# Remodelling a minibinder against a Halolactibacillus N-acetyltransferase

The starting design is a 66-residue, four-helix minibinder that sets the loop between its first two helices against an N-acetyltransferase from Halolactibacillus.

Target sequence: MDIIKATTHKEREDAFSVREAVFINEQGVDASIERDALDDTATHIIGYINQSPVACLRFTSYSQAAKVQRMAVIKAHREEGLGKKLMLEAEVHMKQAGFTKSILHAQTHAAGFYQQLGYTKVSKPFLEANIAHVAMEKNL

Starting design: MTKEEAVEAFRSFMANPYDDEAFAAQMMQNLLDAGMSEEDFEKIQKASMDGDVEKIDALLQAFLKQ

Computed backbone of the complex, before any changes:
Amino acid sequence: MDIIKATTHKEREDAFSVREAVFINEQGVDASIERDALDDTATHIIGYINQSPVACLRFTSYSQAAKVQRMAVIKAHREEGLGKKLMLEAEVHMKQAGFTKSILHAQTHAAGFYQQLGYTKVSKPFLEANIAHVAMEKNL
Amino acid sequence: MTKEEAVEAFRSFMANPYDDEAFAAQMMQNLLDAGMSEEDFEKIQKASMDGDVEKIDALLQAFLKQ
Repeated sequence: MDIIKATTHKEREDAFSVREAVFINEQGVDASIERDALDDTATHIIGYINQSPVACLRFTSYSQAAKVQRMAVIKAHREEGLGKKLMLEAEVHMKQAGFTKSILHAQTHAAGFYQQLGYTKVSKPFLEANIAHVAMEKNL
Repeated sequence: MTKEEAVEAFRSFMANPYDDEAFAAQMMQNLLDAGMSEEDFEKIQKASMDGDVEKIDALLQAFLKQ
């Protein structure tokens, strides 16, 4: 998988196409909330296989940390370790941008995935949007 | 969204390690809108506090059979 930071309109639209496939079409997220104002200031990371977009995430500045959101891998390419590869490459870009910490909110059952990437829990489980999450962070 | 669609969407949400809380709100609401009881909705919330995916899946299966 070729992983890049989006710098062109087409590359940004490729990231949005992955999010549409996963969040809107597969998960039924309302299109009115899937895109938001943070998309205009976020750094978008995209993964390609054979020039086809298959994975993405974004990160934004949050209290001197990089906050990871919108991580998605298309269904056909799941369980191939692409989420891990995408996260590791995104961390390179976070360091280059001057961030010293990465943060995220994980569903409680998914904390193990991020722990394998070197994240640690920094909260107890809490209800957010009616289902449990845990705050996690990693020093970069 | 049908009961079957809401459950499948929720399973996809659970299987992907997301950190977007606004999407979680919609996934939970879709279950209620598809006819899940408030009692079973609360059981899912309680199971999620423990990260108990097996219990959440059992509750979703029971909902599909109703």

In that loop, Asp20 and Glu21 form salt bridges with the target's Arg70 and Lys67, respectively. Helices 1 and 2 flank the loop, helix 3 lies along target residues Pro125 to Ala132, and helix 4 touches target His109. All structures and shifts in binding described here come from computation, not measurement. Each trial modifies the best design so far, called the parent.

## The central loop and its flanking helices

Trial 1 combines Ala9Gly and Tyr18Met, and the predicted effect is favorable. Gly9 largely withdraws from target Gln27, while residue 18 leaves target Val22 and Phe23 for Val68, Gln69 and Tyr114, keeping Met71. Flexible methionine may settle here more easily than a rigid ring, though its contribution is not isolated. Both changes are carried forward.

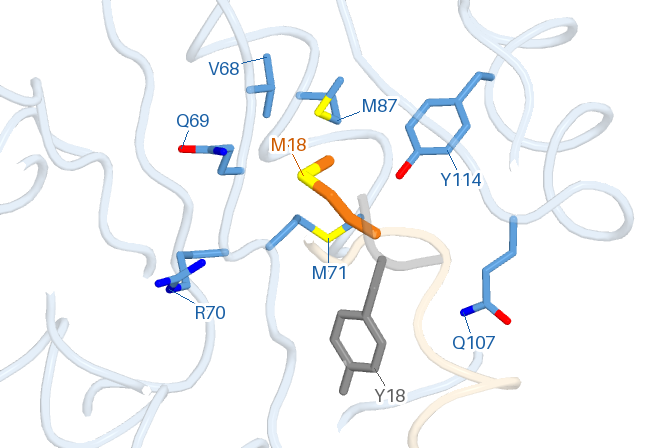
Tyr18Met, with the old side chain in gray, the new in orange, and target residues including Val68, Met71 and Tyr114 in blue. Throughout, dashed lines are the polar contacts of just the one model drawn; the text counts only contacts that most of the models share.

With Met14Arg and Glu21Trp, in trial 2, predicted affinity sinks below the parent's. Arg14 adds hydrogen bonds to target Gln107 and His109, and Trp21 removes a like charge beside target Glu128. These apparent gains may be outweighed elsewhere, as binder Pro17 leaves target Phe113 and binder Gln45 loses its hydrogen bond to target Asn130.

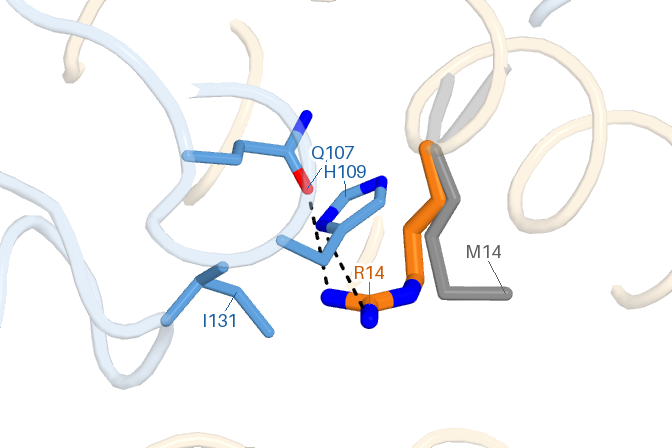
Met14Arg beside target Gln107, His109 and Ile131.

Owing to Asp19Leu and Ala24Trp, the modelled complex weakens in trial 3. Leu19 trades a hydrogen bond to target His133 for packing against Val68, Leu104 and Tyr114. Trp24 meets target Gln107 and Ile131 just as binder Phe13 loses them, suggesting that the bulky indole displaces a useful neighbour.

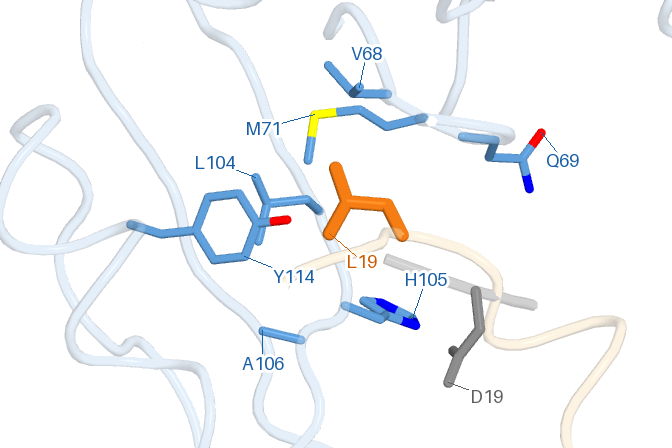
Asp19Leu among target Val68, Leu104 and Tyr114.

When introduced in trial 4, Asn16Thr and Gln26Tyr are predicted to impair binding. Thr16 touches target Arg78 but gives up hydrogen bonds to Met71 and Gln107. Tyr26 lies more fully against target Gly28, Val29, Asp30 and Ile33, which perhaps fails to repay the loop's lost anchoring.

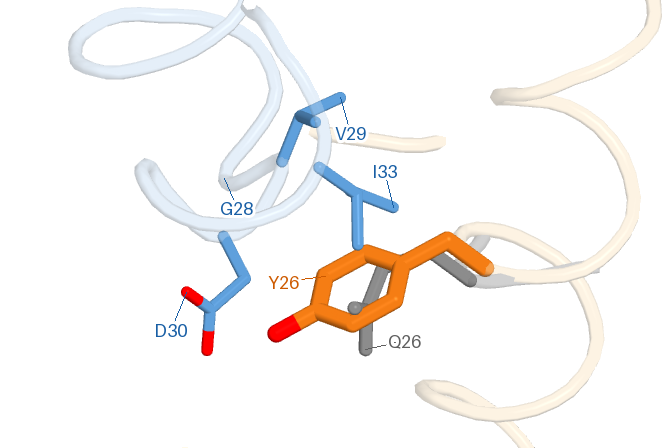
Gln26Tyr alongside target Gly28, Val29, Asp30 and Ile33.

Evaluation of Asp19Arg with Phe41Ser, in trial 5, places predicted binding about level with the parent, which is retained. Residue 19 exchanges target His133 for Gln107 and a backbone hydrogen bond to Met71, while the small Ser41 loses target Asn130. Gains and losses may cancel, or neither change may matter much.

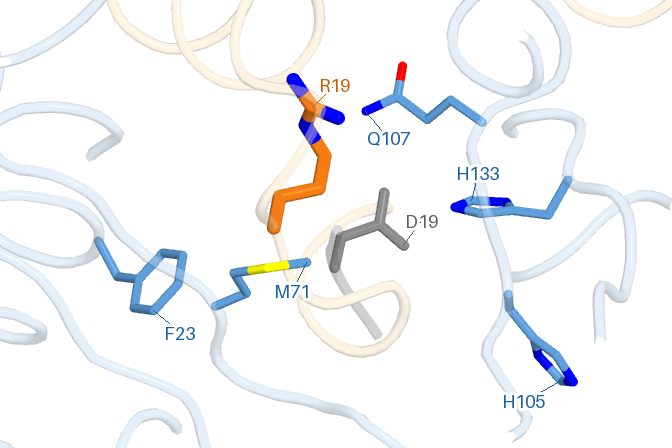
Asp19Arg near target Met71, Gln107 and His133.

Once the binder acquires Met14Val and Phe41Trp, in trial 6, the complex is expected to be more stable. Val14 keeps the backbone hydrogen bond to target His109, and Trp41 extends the packing from target Asn130 to Ile131. The larger ring plausibly covers more of this hydrophobic side chain. This variant becomes the parent.

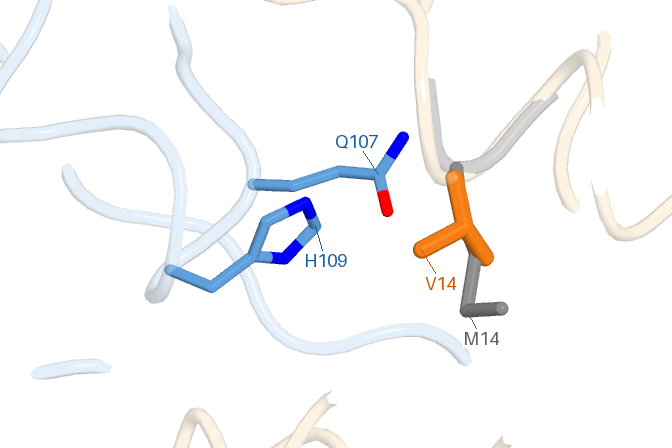
Met14Val beside target Gln107 and His109.

## Around target Arg70 and Ala129

Trial 7 pairs Asp20Lys with Phe23Tyr, and the prediction is strongly unfavorable. Lys20 finds target Asp36 but replaces the salt bridge to Arg70 with a like-charge approach. Binder Tyr23 gains hydrogen bonds to target Glu34 and Arg70 while losing Ile33. Repulsion and the cost of burying a hydroxyl could both contribute.

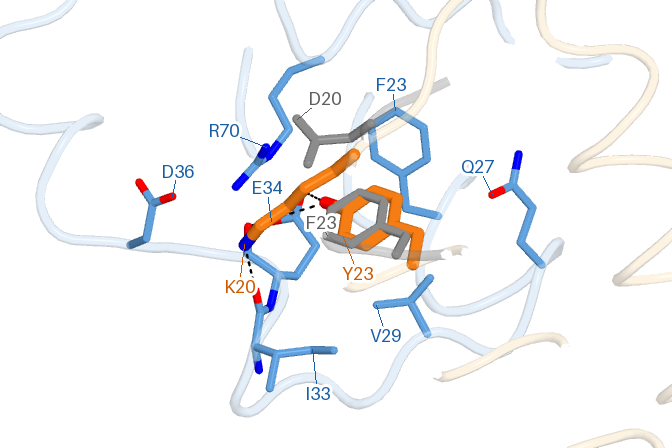
Phe23Tyr and Asp20Lys with target Phe23, Glu34, Asp36 and Arg70.

The computed affinity of the Asp19Gly and Ala25Asn variant, in trial 8, rises above the parent's. Gly19 gives up target His133 and only grazes Gln107, whereas Asn25 turns a marginal contact into a backbone hydrogen bond with target Ala129 and also bonds to Asn130. These bonds may secure helix 2 while glycine relaxes the loop. Both changes are kept.

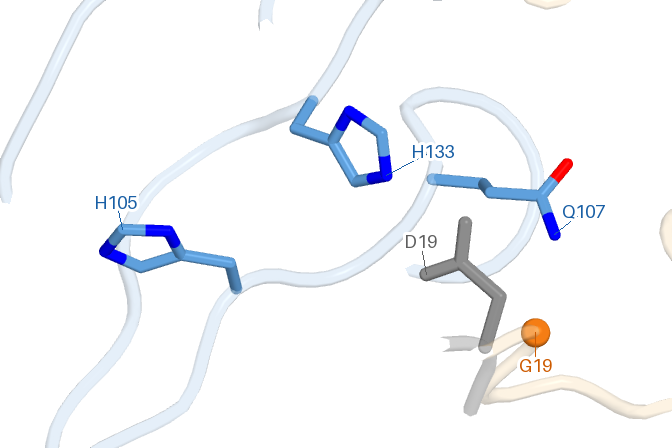
Asp19Gly near target His105, Gln107 and His133.

As a result of Val14Ala and Gln45Leu, the predicted complex weakens in trial 9. Ala14 retains its backbone hydrogen bond to target His109 but no longer packs there. Leu45 still rests on target Leu127 and Asn130, yet lacks the amide that bonded to the Asn130 backbone. Either loss could be responsible.

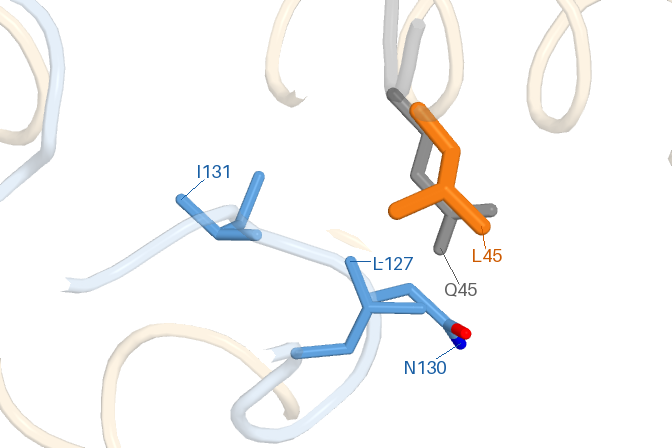
Gln45Leu beside target Leu127, Asn130 and Ile131.

Introduced together in trial 10, Pro17Lys and Asp20Pro severely impair modelled binding. Lys17 stays on target Phe113 but swaps packing against Tyr114 for a backbone hydrogen bond. Pro20 touches target Phe23 and abandons Arg70 altogether. The lost salt bridge is a likely cost, and relocating a proline may also strain the loop.

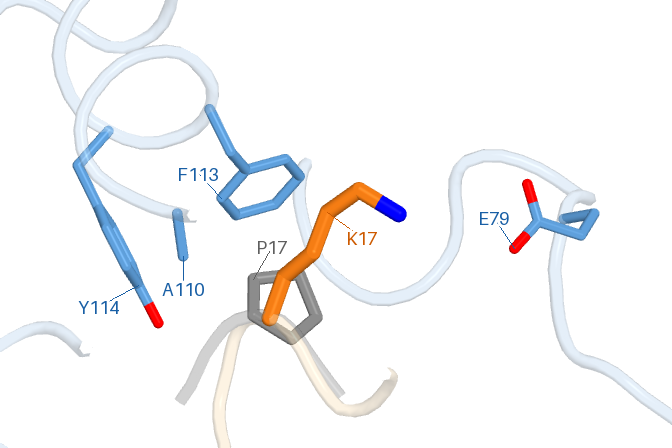
Pro17Lys near target Ala110, Phe113 and Tyr114.

Prediction places trial 11, Glu21Tyr with Phe23Ile, far below the parent. Tyr21 lies on target Glu128 and Ala129, without glutamate's salt bridge to Lys67 or hydrogen bond to Gln69. Binder Ile23 keeps target Phe23 and Val29 but falls short of Ile33, Glu34 and Arg70. A polar anchor and broad aromatic packing appear to go together.

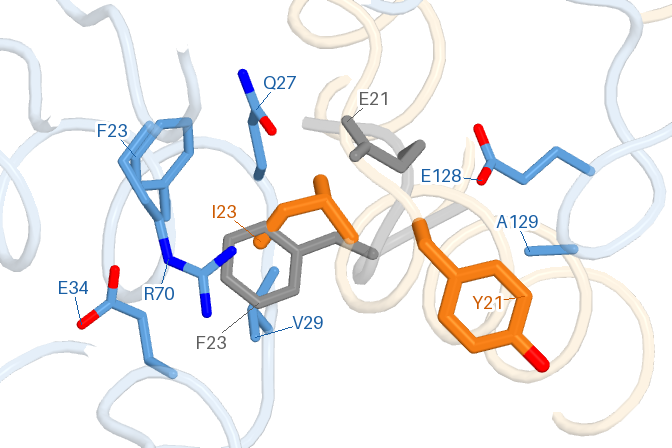
Glu21Tyr and Phe23Ile with target Phe23, Val29, Arg70 and Glu128.

## The helical faces and the loop between them

If the binder takes on Glu8Asp and Met28Gln, as in trial 12, the complex is expected to be less stable. Asp8 keeps the charge but loses the salt bridge to target Lys75, presumably for lack of reach. Gln28 adds a hydrogen bond to the existing contact with target Asn130, apparently without compensating.

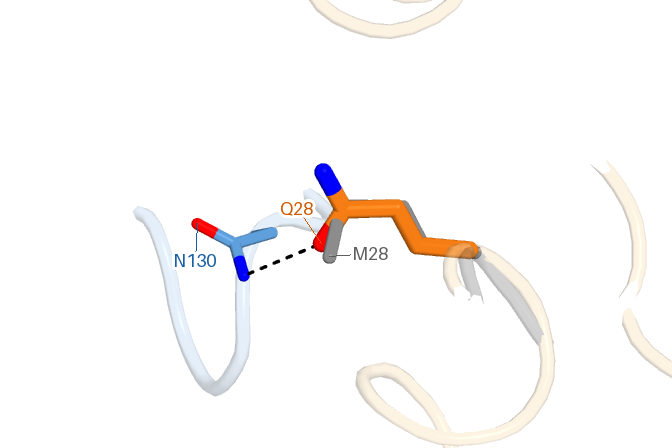
Met28Gln beside target Asn130.

For Pro17Ala with Phe23Ile, in trial 13, the computed effect is strongly unfavorable. In the parent, Pro17 rests on target Phe113 and Tyr114, and binder Phe23 fills the patch around target Val29 and Ile33. Smaller side chains might loosen both sites, but the variant cannot be placed reliably, so its contacts are unknown.

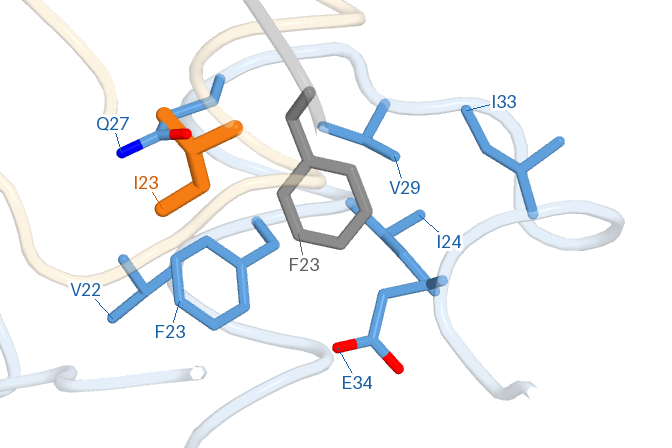
Phe23Ile, with the variant laid onto the parent's pose, near target Phe23, Val29 and Ile33.

In trial 14, the Ala24Val and Asn25Tyr variant's predicted affinity falls far below the parent's. Val24 touches target Ala129 and Ile131 as alanine does, while Tyr25 forfeits the hydrogen bonds to target Ala129 and Asn130. Binder Phe13 also loses target Ile131, as it does with Trp24, hinting again at crowding.

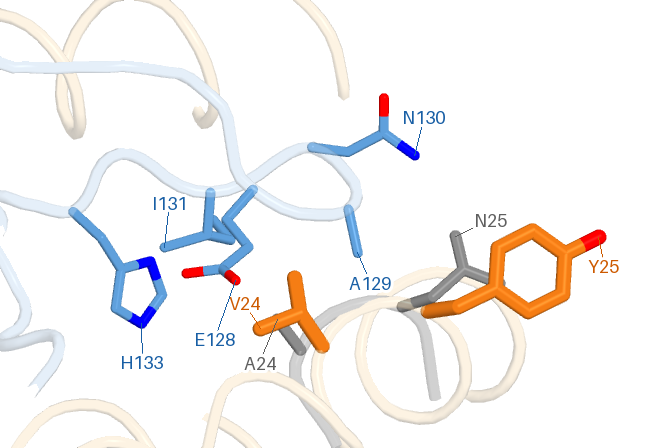
Ala24Val and Asn25Tyr against target Ala129, Asn130 and Ile131.

Through Gly19Lys and Met27Gly, the modelled complex weakens sharply in trial 15. Lys19 makes fuller contact with target Gln107, but Gly27 loses methionine's packing against target Gln27. Glycine within helix 2 may also destabilize the helix, although a cost from the lysine cannot be excluded.

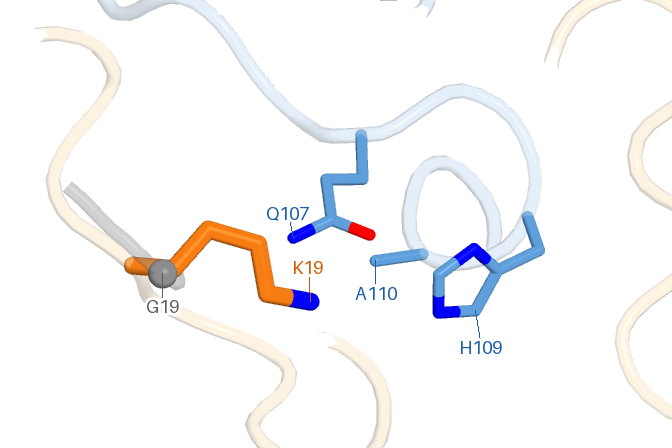
Gly19Lys near target Gln107, His109 and Ala110.

When brought into the binder in trial 16, Asn16Met and Ala24Gly improve predicted binding. Met16 exchanges a hydrogen bond to the target's Met71 backbone for hydrophobic packing on Ala110 and Phe113. Gly24 only brushes target Ala129 and Ile131, perhaps making room for binder Asn25, which now packs against that alanine. This variant becomes the parent.

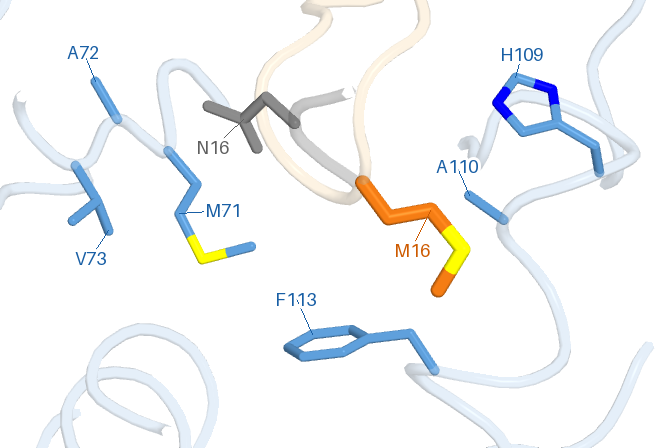
Asn16Met among target Met71, Ala110 and Phe113.

The calculation puts Met1Ser with Phe23Leu, in trial 17, far below the parent. Ser1 loses only a glancing contact with target Gly28. Binder Leu23 retains target Phe23, Val29 and Arg70 but loses Ile33 and Glu34, making the missing ring the likelier cause.

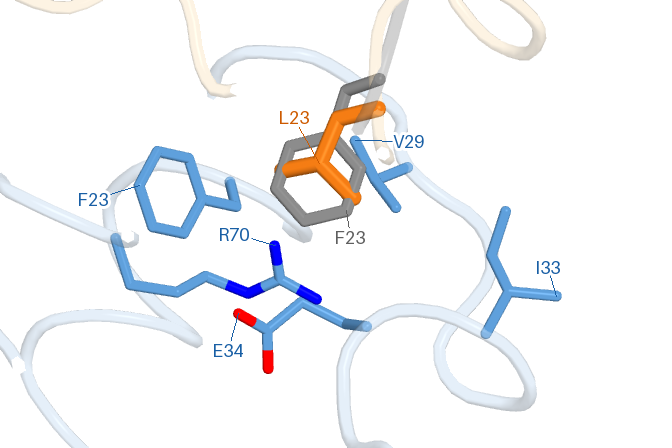
Phe23Leu with target Phe23, Val29, Ile33, Glu34 and Arg70.

Given Glu21Arg and Val53Lys, in trial 18, the complex is expected to be less stable. Arg21 forms a salt bridge with target Glu128 but surrenders Lys67, Gln69, His105 and His133, while Lys53 touches target His109 as valine does. Glutamate's wider network seems worth more than the new charge pair.

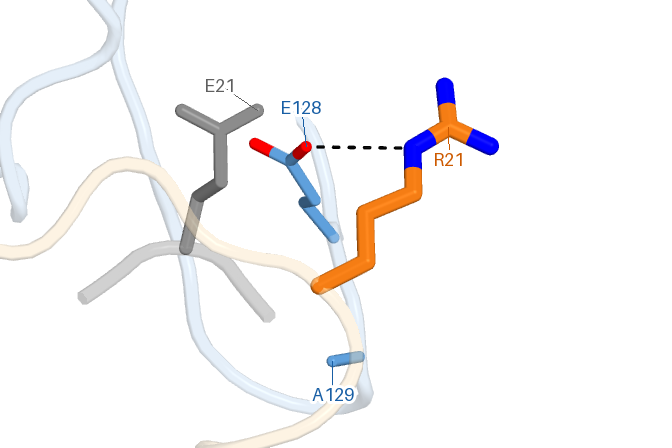
Glu21Arg, with the parent laid onto the new pose, beside target Glu128 and Ala129.

## The interface as a whole

The best design comes from trial 16 and is predicted to bind far better than the start, with a confidently modelled interface. It carries Ala9Gly, Met14Val, Asn16Met, Tyr18Met, Asp19Gly, Ala24Gly, Ala25Asn and Phe41Trp.

Final design: MTKEEAVEGFRSFVAMPMGDEAFGNQMMQNLLDAGMSEEDWEKIQKASMDGDVEKIDALLQAFLKQ

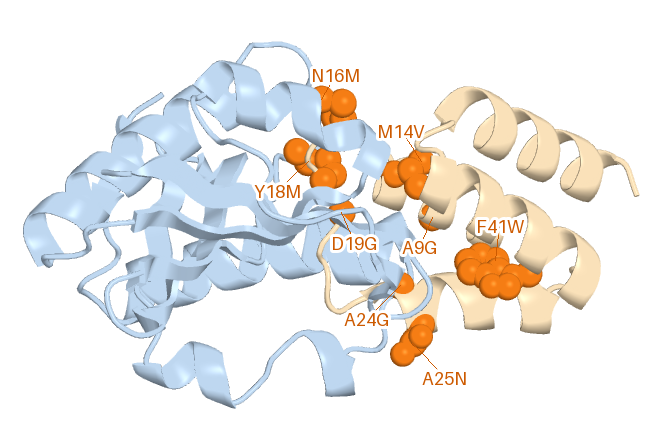
The final complex, with the target in pale blue, the binder in pale orange and side chains that differ from the start as orange spheres.

Because the changes come in pairs, preferences at single positions remain inferences. The predictions most consistently favor phenylalanine at binder position 23, spanning target Phe23, Val29, Ile33, Glu34 and Arg70, together with acidic residues at 20 and 21 facing target Arg70 and Lys67. Around these, they favor a largely nonpolar loop: Met16 and Pro17 against target Phe113, Met18, which ends up on target Ala72, Val73 and Arg78, and a flexible Gly19.

On the binder's helices, they favor valine at 14, minimal bulk at 24, hydrogen-bonding amides at 25 and 45 for target Asn130, methionine at 27, and tryptophan at 41 over target Ile131. They argue against removing or reversing the loop's negative charges, replacing binder Phe23 even with a similar residue, enlarging position 24, and adding contacts at the expense of established ones nearby.